Editing an antibody Fv against DnaJ homolog subfamily B member 9

The target was DnaJ homolog subfamily B member 9 from Euteleosteomorpha, an Hsp70 co-chaperone. The site covered a helical face and an adjoining loop.

Target sequence: MGKDYYNVLGIQKGATEDEIKKAYRKQALRYHPDKNKSPKAEDKFKEIAEAYDVLSDPKKKDVYDRFGEEGTCSVDQTQHVVIKSDE

Starting Fv: VH: EVKLVESGGGLVAPGGSLKLSCAASGFKFAYYDMSWVRQTPEKRLEWVAYINFIRGETYYPDTVKGRFTISRDNAKNTLYLQMSSLKSEDTAIYYCIRSFFDIRYWGQGTTLTVSS VL: DVLMTQTPLSLPVSLGDQASISCRSSQTLEDSDGDNYLEWYLQKPGQSPKLLIYRASTRLSGVPDRFSGSGSGTDFTLKISRVEAEDLGVYYCFQSFTENRTFGGGTKLEIK

Predicted starting complex, target first:
């Protein structure tokens, strides 16, 4: 089960480019490890940055919206789910 | 304490090349956008290169595009500016800039002089 | 490119005076949410520029409240309510609205 990048940013699927940018700014300011010294801040910031990396790039966002996190992963581009059309 | 210390400036003939470095300390370098701004002898400020932290994407104005290359080494906490085909118009103090959205921190500057 | 025009180029004052510096851009710096991507910097002699105000009107932490920024769209103003000796230097406005970020030409605040 992949990450929900919209939930990481605290927004809904279908958010506009501006809404994604504003949400990223809000979360990044909250959790930047130089500003937030809690034990989990760096991990949360990395999640926020990863969400923005995908959602702010039109190509990555399009793939993610269609196929989830697995479709945006660069680890194994040759793995594909073969969808049977006859059943 | 946040520190940005530029180095590598000097005197170069027109057409020459030079690489500037910016040593960063006191903050998590990998999580900031970085840039170079120069100040001419006439005190004009010009933004000359930008690199984001998320994807390492770079941006240049037309005045330096193709001649200047910004790069970063997050393991060494160091920002670079490779300059080639230098012109007398490139004579300036070059500042390393750390950016987090619209909050910016400037280094000390290093001087490049391009003179025959 | 966005042209940033500052006036005046030189602003002589006496200590304790109010100072006002204007910055005009060749296009709007305001986004669809009403945020203005305009910054003000002070460069003291022999130093690098230091950020004072971002988003046209927000003071950076540690900047005295005698500094205030205002304006929107294409017209912006920096005011200093009571000029002190440490306020002397060159003030620059800066826009980050476009990818090719640009500075104003500077305003030198100096003693009469």
């Amino acid at each position: 089960m992949g990450k929900d990048y919209y939930n990481v940013l605290g927004i809904q699927k279908g958010a506009t480019e501006d809404e994604i940018k504003k949400a990223y700014r809000k979360q990044a300011l909250r959790y930047h490890p130089d500003k937030n010294k809690s034990p989990k801040a760096e991990d949360k910031f990395k999640e926020i940055a990863e969400a923005y990396d995908v959602l702010s790039d039109p190509k990555k966002k399009d793939v993610y919206d269609r196929f989830g996190e697995e479709g945006t992963c660069s680890v194994d581009q040759t793995q594909h789910v073969v969808i049977k059309s006859d059943e | 304490e946040v520190k940005l210390v530029e180095s590598g400036g000097g005197l170069v003939a027109p057409g020459g090349s030079l690489k500037l470095s910016c040593a960063a300390s006191g903050f998590k370098f990998a999580y900031y956008d970085m840039s170079w701004v120069r100040q001419t002898p006439e005190k004009r400020l010009e933004w000359v290169a930008y690199i984001n932290f998320i994807r390492g994407e770079t941006y240049y104005p037309d005045t330096v595009k193709g001649r200047f290359t910004i790069s970063r080494d997050n393991a060494k906490n160091t920002l670079y500016l490779q300059m080639s085909s230098l012109k007398s118009e490139d004579t300036a103090i070059y500042y390393c800039i750390r950016s987090f959205f619209d909050i910016r921190y400037w280094g000390q500057g290093t001087t490049l002089t391009v003179s025959s | 490119d966005v042209l940033m025009t500052q006036t005046p180029l030189s602003l002589p004052v006496s200590l304790g005076d109010q100072a006002s510096i204007s910055c005009r851009s060749s296009q709007t710096l305001e986004d669809s949410d009403g945020d203005n991507y305009l910054e003000w910097y002070l460069q003291k002699p022999g130093q690098s520029p230091k950020l004072l105000i971002y988003r046209a009107s927000t003071r950076l932490s540690g900047v005295p409240d005698r500094f205030s920024g205002s304006g929107s769209g294409t017209d912006f103003t920096l005011k200093i309510s009571r000029v002190e000796a440490e306020d002397l230097g060159v003030y620059y406005c800066f826009q980050s609205f476009t990818e090719n970020r640009t500075f104003g030409g500077g305003t030198k605040l100096e003693i009469k």

All structures and binding changes here were computed by a model, and none was measured. H: and L: mark the binder's heavy and light chains, numbered sequentially along each, and unprefixed residues belong to the target. Each mutant was made from, and compared with, the best design so far, called the parent.

The first mutant combined H:K28→S, H:F53→K and H:S99→I, and was far less likely to bind, by the model. In the parent, H:K28 in CDR-H1 formed a salt bridge with E42, H:F53 in CDR-H2 rested on F45 and A49, and H:S99 made no consistent contact. Burying a charge at H:53 may have been costly, but the model could not place this mutant reliably.

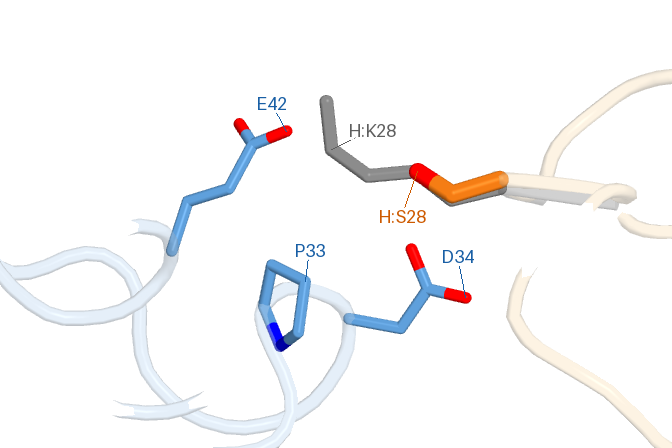
H:K28→S near P33, D34 and E42, overlaid on the parent's pose, with the old side chain gray, the new one orange and target residues blue. Here and below, any dashes link polar atoms that lie close in one sampled model; only those that persist from model to model count as bonds in the text.

H:F27→L, H:Y31→I and L:S32→K together were strongly disfavored by the calculation. H:F27 had only grazed D34, and L:S32 had hydrogen-bonded to D18. H:Y31 had lain against H32, P33, E42 and F45, a surface isoleucine might cover poorly, though no dependable pose emerged to check this.

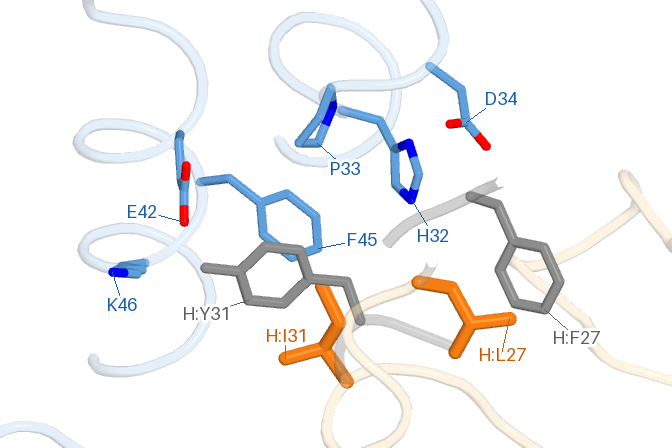
H:Y31→I and H:F27→L near H32, P33, D34 and F45.

With H:F101→Y in CDR-H3, the modelled interaction got weaker. Phenylalanine had contacted Y24, R25, A28 and L29, whereas tyrosine kept only R25 and L29, and two CDR-H1 contacts also disappeared. The added hydroxyl probably suited this largely nonpolar patch poorly.

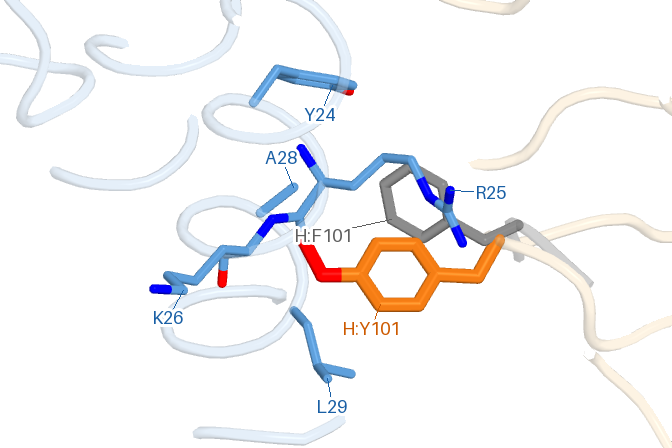
H:F101→Y beside Y24, R25, A28 and L29.

The combination of H:Y31→D, H:F53→Y and L:D31→P was computed to be very unfavorable. It altered two rings that had lain on F45 and removed the salt bridge from L:D31 to K22. Aspartate at H:31 could also have repelled E42, but the mutant's placement was too uncertain to tell.

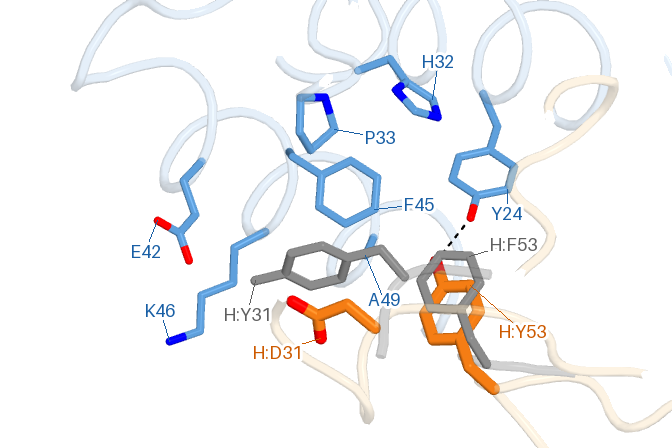
H:Y31→D and H:F53→Y around E42, F45 and A49.

Pairing H:K28→S with H:Y31→F left predicted binding about the same. Serine gave up the E42 salt bridge but hydrogen-bonded to D34 through its side chain as well as the backbone. Phenylalanine lost the hydrogen bond to E42 while staying against P33, E42 and F45 and reaching K46. Those two polar links to E42 therefore seemed replaceable. The parent was kept.

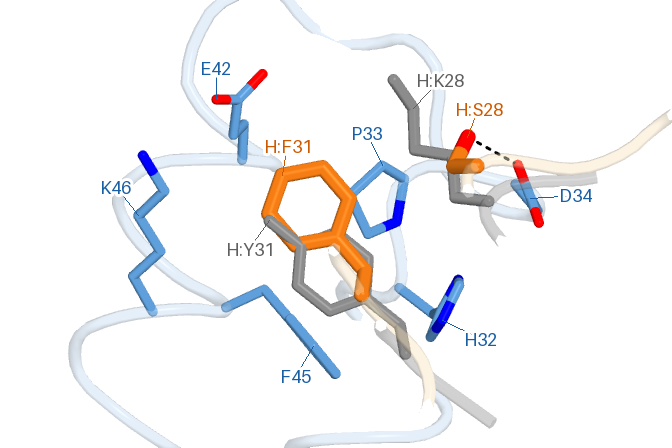
H:Y31→F and H:K28→S near P33, D34, E42 and F45.

H:I54→T in CDR-H2 was disfavored by the calculation. Isoleucine had nestled against Y24, Y52 and D53, while the smaller, more polar threonine held no lasting contact. The position appeared to need more nonpolar bulk.

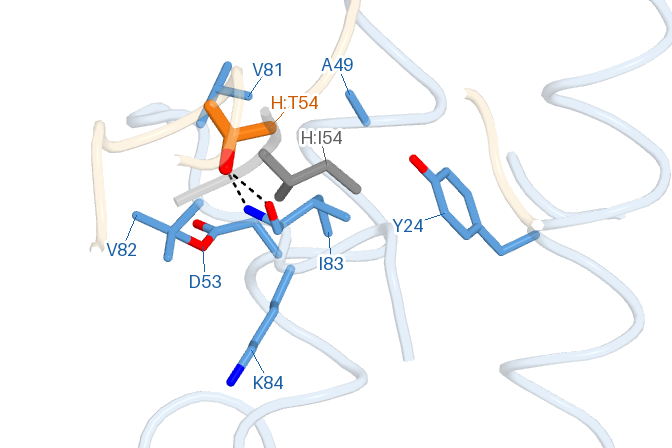
H:I54→T near Y24, A49 and D53.

A mutant carrying H:F53→T, H:F101→E and L:Y54→N had a much weaker modelled interaction. Threonine left F45 and A49 and merely brushed Y24, glutamate lost Y24 and A28, and asparagine lost the framework tyrosine's faint touch on R25. The binder shifted, breaking light-chain links to K22 and D18. Making two hydrophobic contact residues polar was a plausible cause.

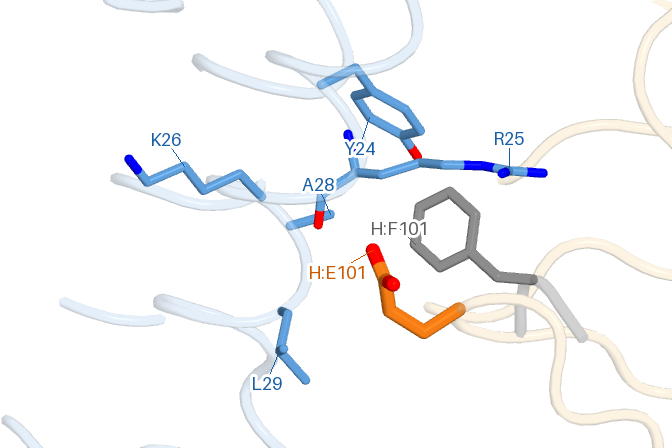
H:F101→E near Y24, R25, A28 and L29.

H:F27→Y, H:F53→W and H:F101→W made the Fv much less likely to bind, by the model. All three enlarged a phenylalanine, and the latter two already sat against the target's helices. Crowding was possible, but there was no trustworthy pose to show it.

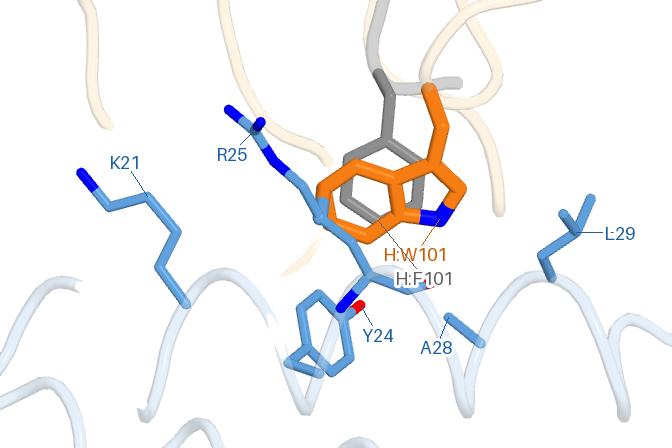
H:F101→W beside Y24, R25 and L29.

The framework edit L:Y54→H was computed to be favorable, and this mutant became the parent. Tyrosine had only skimmed R25, and histidine made no regular contact. A like-charge approach between L:R55 and K22 vanished, but it had also vanished with H:I54→T, so the contacts did not really explain the gain.

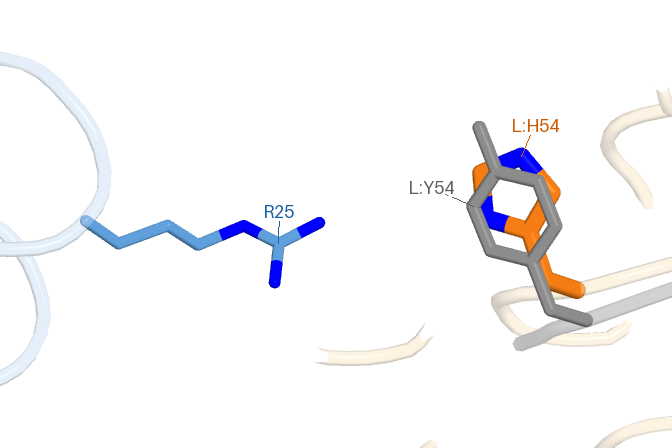
L:Y54→H near R25.

The modelled interaction weakened with H:I54→V and L:R55→S. In this parent, isoleucine touched A49 and D53, and valine reached only A49. Serine in CDR-L2 removed a positive charge near R25, which might have been expected to help. As with threonine, shortening H:54 was the likelier problem.

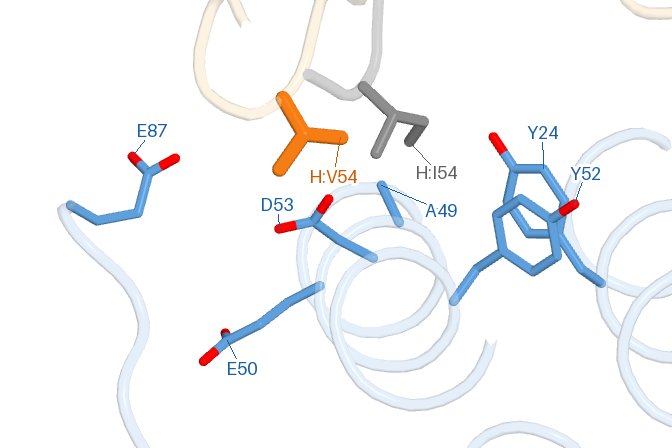
H:I54→V near A49 and D53.

H:Y32→F, H:F101→L and L:D33→R proved highly unfavorable in the calculation. Phenylalanine stayed against H32 and D34 but lost the hydrogen bond to D34, and leucine kept Y24, R25 and L29 while losing A28. Arginine in CDR-L1 gained contact with D18 but put a positive charge beside K22, where aspartate had been. Their separate effects could not be resolved.

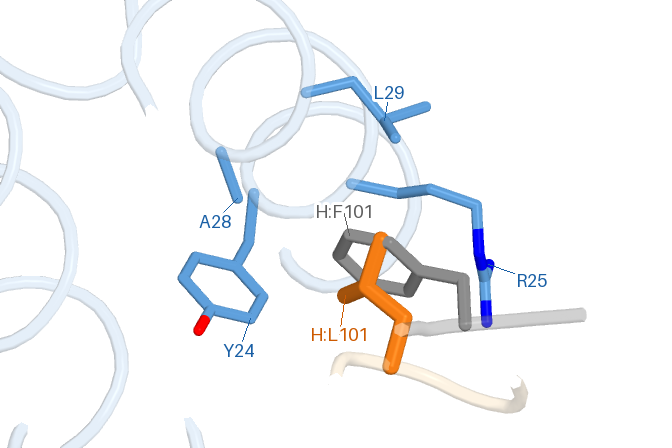
H:F101→L among Y24, R25, A28 and L29.

The calculation favored H:K28→S, H:I54→L and H:F101→L, and all three were carried forward. H:S28 again traded the E42 salt bridge for an extra hydrogen bond to D34. H:L54 added E50 to the A49 and D53 contacts, and H:L101 kept Y24, R25 and L29. No edit could take sole credit, but leucine at H:101 was evidently acceptable here. That cast suspicion on the lost hydrogen bond or the charge reversal in the previous mutant.

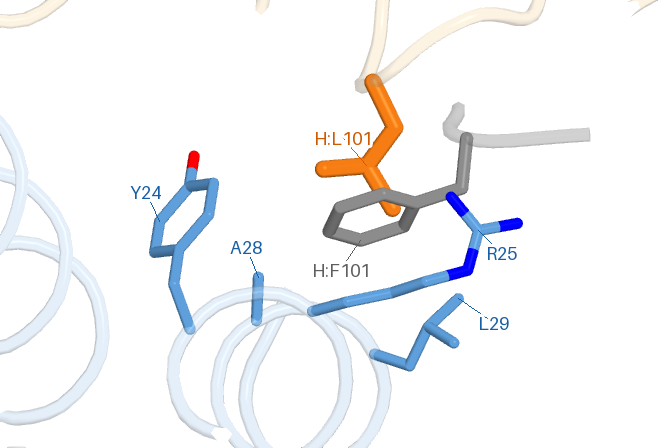
H:F101→L with Y24, R25, A28 and L29 drawn.

With H:L54→H and L:S32→L, the Fv was less likely to bind, by the model. Histidine touched the same A49, E50 and D53, and leucine reached D18 where this parent's serine had no stable contact. The pose moved, and the contacts alone did not account for the decline.

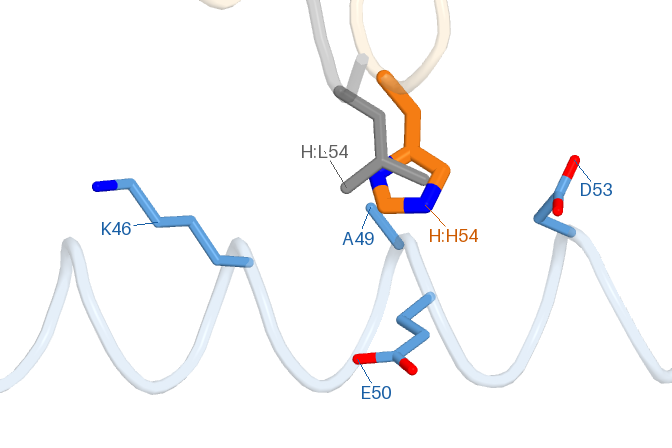
H:L54→H near A49, E50 and D53.

H:Y31→F with L:D35→L strengthened the modelled interaction, giving a new parent. Phenylalanine again kept the ring's packing without the hydrogen bond to E42. Leucine lay against R25, presumably along its aliphatic stem, where this parent's aspartate had no persistent contact. L:D31 and L:S32 gained contacts with K21 and E17 respectively, while H:D102 lost its salt bridge to R25. Since H:Y31→F had earlier been part of a neutral pair, L:D35→L may have mattered more, but it was never tested alone.

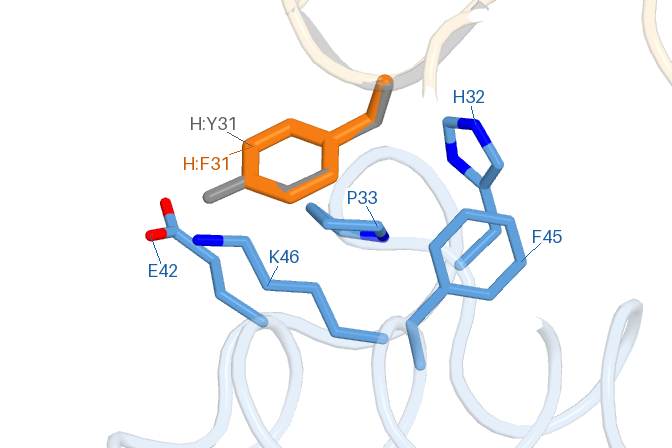
H:Y31→F against H32, P33, E42, F45 and K46.

L:T98→S in CDR-L3 was computed to be roughly neutral and was not kept. Neither side chain engaged the target, so losing a methyl group probably mattered little.

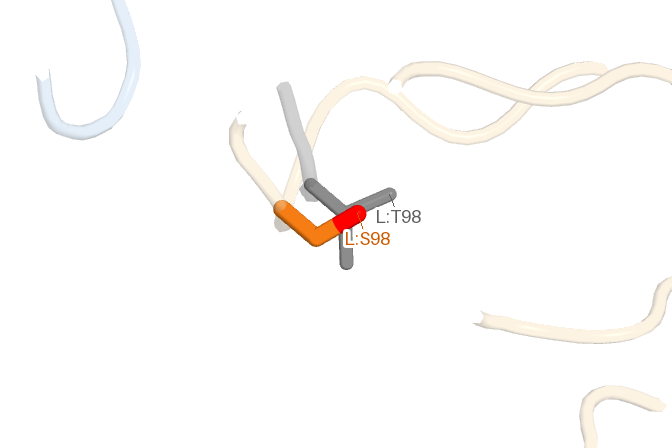
L:T98→S, with no target residue close enough to draw.

After L:E99→T, also in CDR-L3, the modelled interaction was essentially unchanged, and the parent stayed. Glutamate had no consistent contact, and threonine only brushed V81, V82 and I83, apparently too lightly to count.

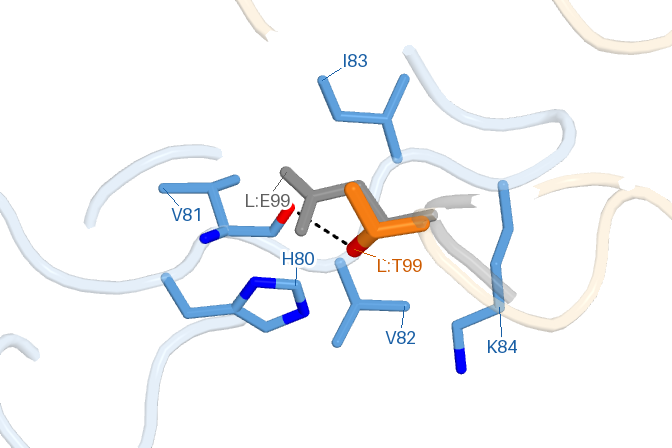
L:E99→T near V81, V82 and I83.

H:Y59→K left the Fv about as likely to bind, by the model, and was set aside. Although in CDR-H2, neither residue held a contact with the target, which likely explained the tolerance for a new charge.

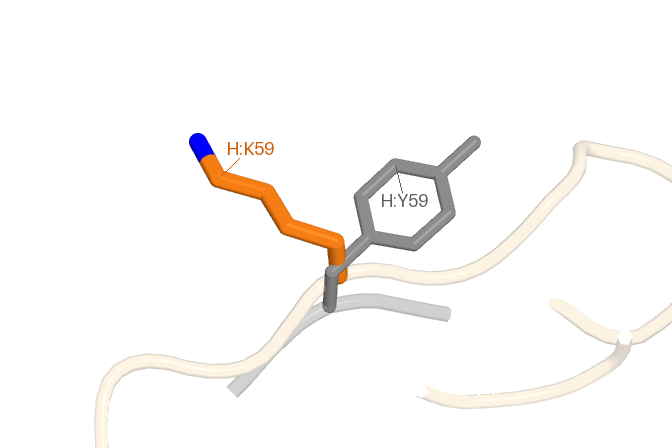
H:Y59→K, with no target residue within drawing range.

H:L54→M, H:R55→K and L:S32→N were disfavored by the calculation. Methionine kept leucine's three partners, lysine kept the D53 salt bridge and added one to D76, and asparagine added a hydrogen bond to E17. However, L:D31 stopped packing against K21 and L:R55 came near the like-charged R25. The extra polar bonds brought no net gain, for reasons the contacts left unclear.

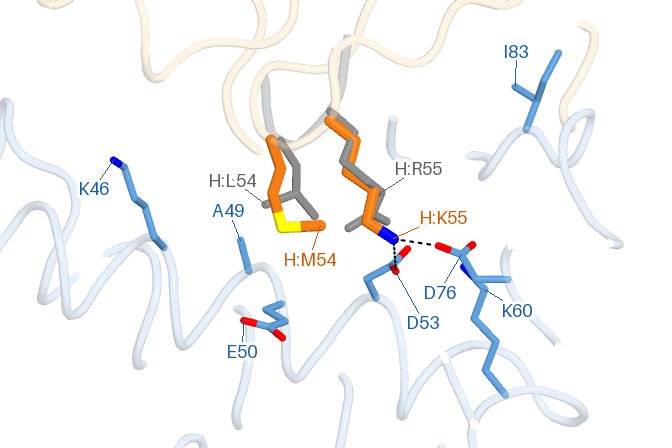
H:L54→M and H:R55→K near A49, E50, D53 and D76.

The best design overall carried H:K28→S, H:Y31→F, H:I54→L, H:F101→L, L:D35→L and L:Y54→H. Its interface was predicted with confidence, and it was far more likely to bind than the starting Fv, by the model.

Final Fv: VH: EVKLVESGGGLVAPGGSLKLSCAASGFSFAFYDMSWVRQTPEKRLEWVAYINFLRGETYYPDTVKGRFTISRDNAKNTLYLQMSSLKSEDTAIYYCIRSFLDIRYWGQGTTLTVSS VL: DVLMTQTPLSLPVSLGDQASISCRSSQTLEDSDGLNYLEWYLQKPGQSPKLLIHRASTRLSGVPDRFSGSGSGTDFTLKISRVEAEDLGVYYCFQSFTENRTFGGGTKLEIK

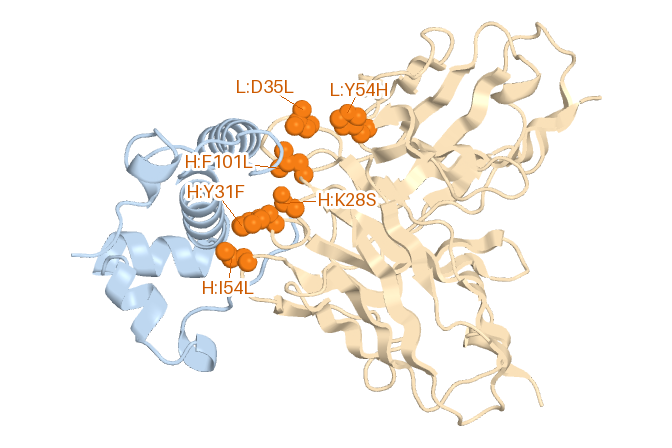
The whole final complex, with the target pale blue, the binder pale orange and side chains that differ from the start as orange spheres.

Overall, the predictions favored nonpolar side chains across the middle of the site: phenylalanines at H:31 and H:53 around F45, H:F100 on A28, L29, H32 and F45, leucine or phenylalanine at H:101 against Y24, R25 and L29, and leucine at H:54 over A49, E50 and D53. At the edges, the best model had H:S28 and H:Y32 hydrogen-bonding to D34 and H:R55 paired with D53. Acidic L:D31 and L:D33 met K21 and R25, with L:L35 and L:Y37 also holding R25. Histidine was preferred to tyrosine at L:54 for no clear reason, while the edits at L:98, L:99 and H:59 made little difference.

The predictions argued against shrinking H:54 or making H:101 polar. On evidence from combined edits only, they also disfavored replacing H:F53, removing the ring at H:31, dropping the H:Y32 hydroxyl, and putting positive charge in CDR-L1 opposite the target's basic helix.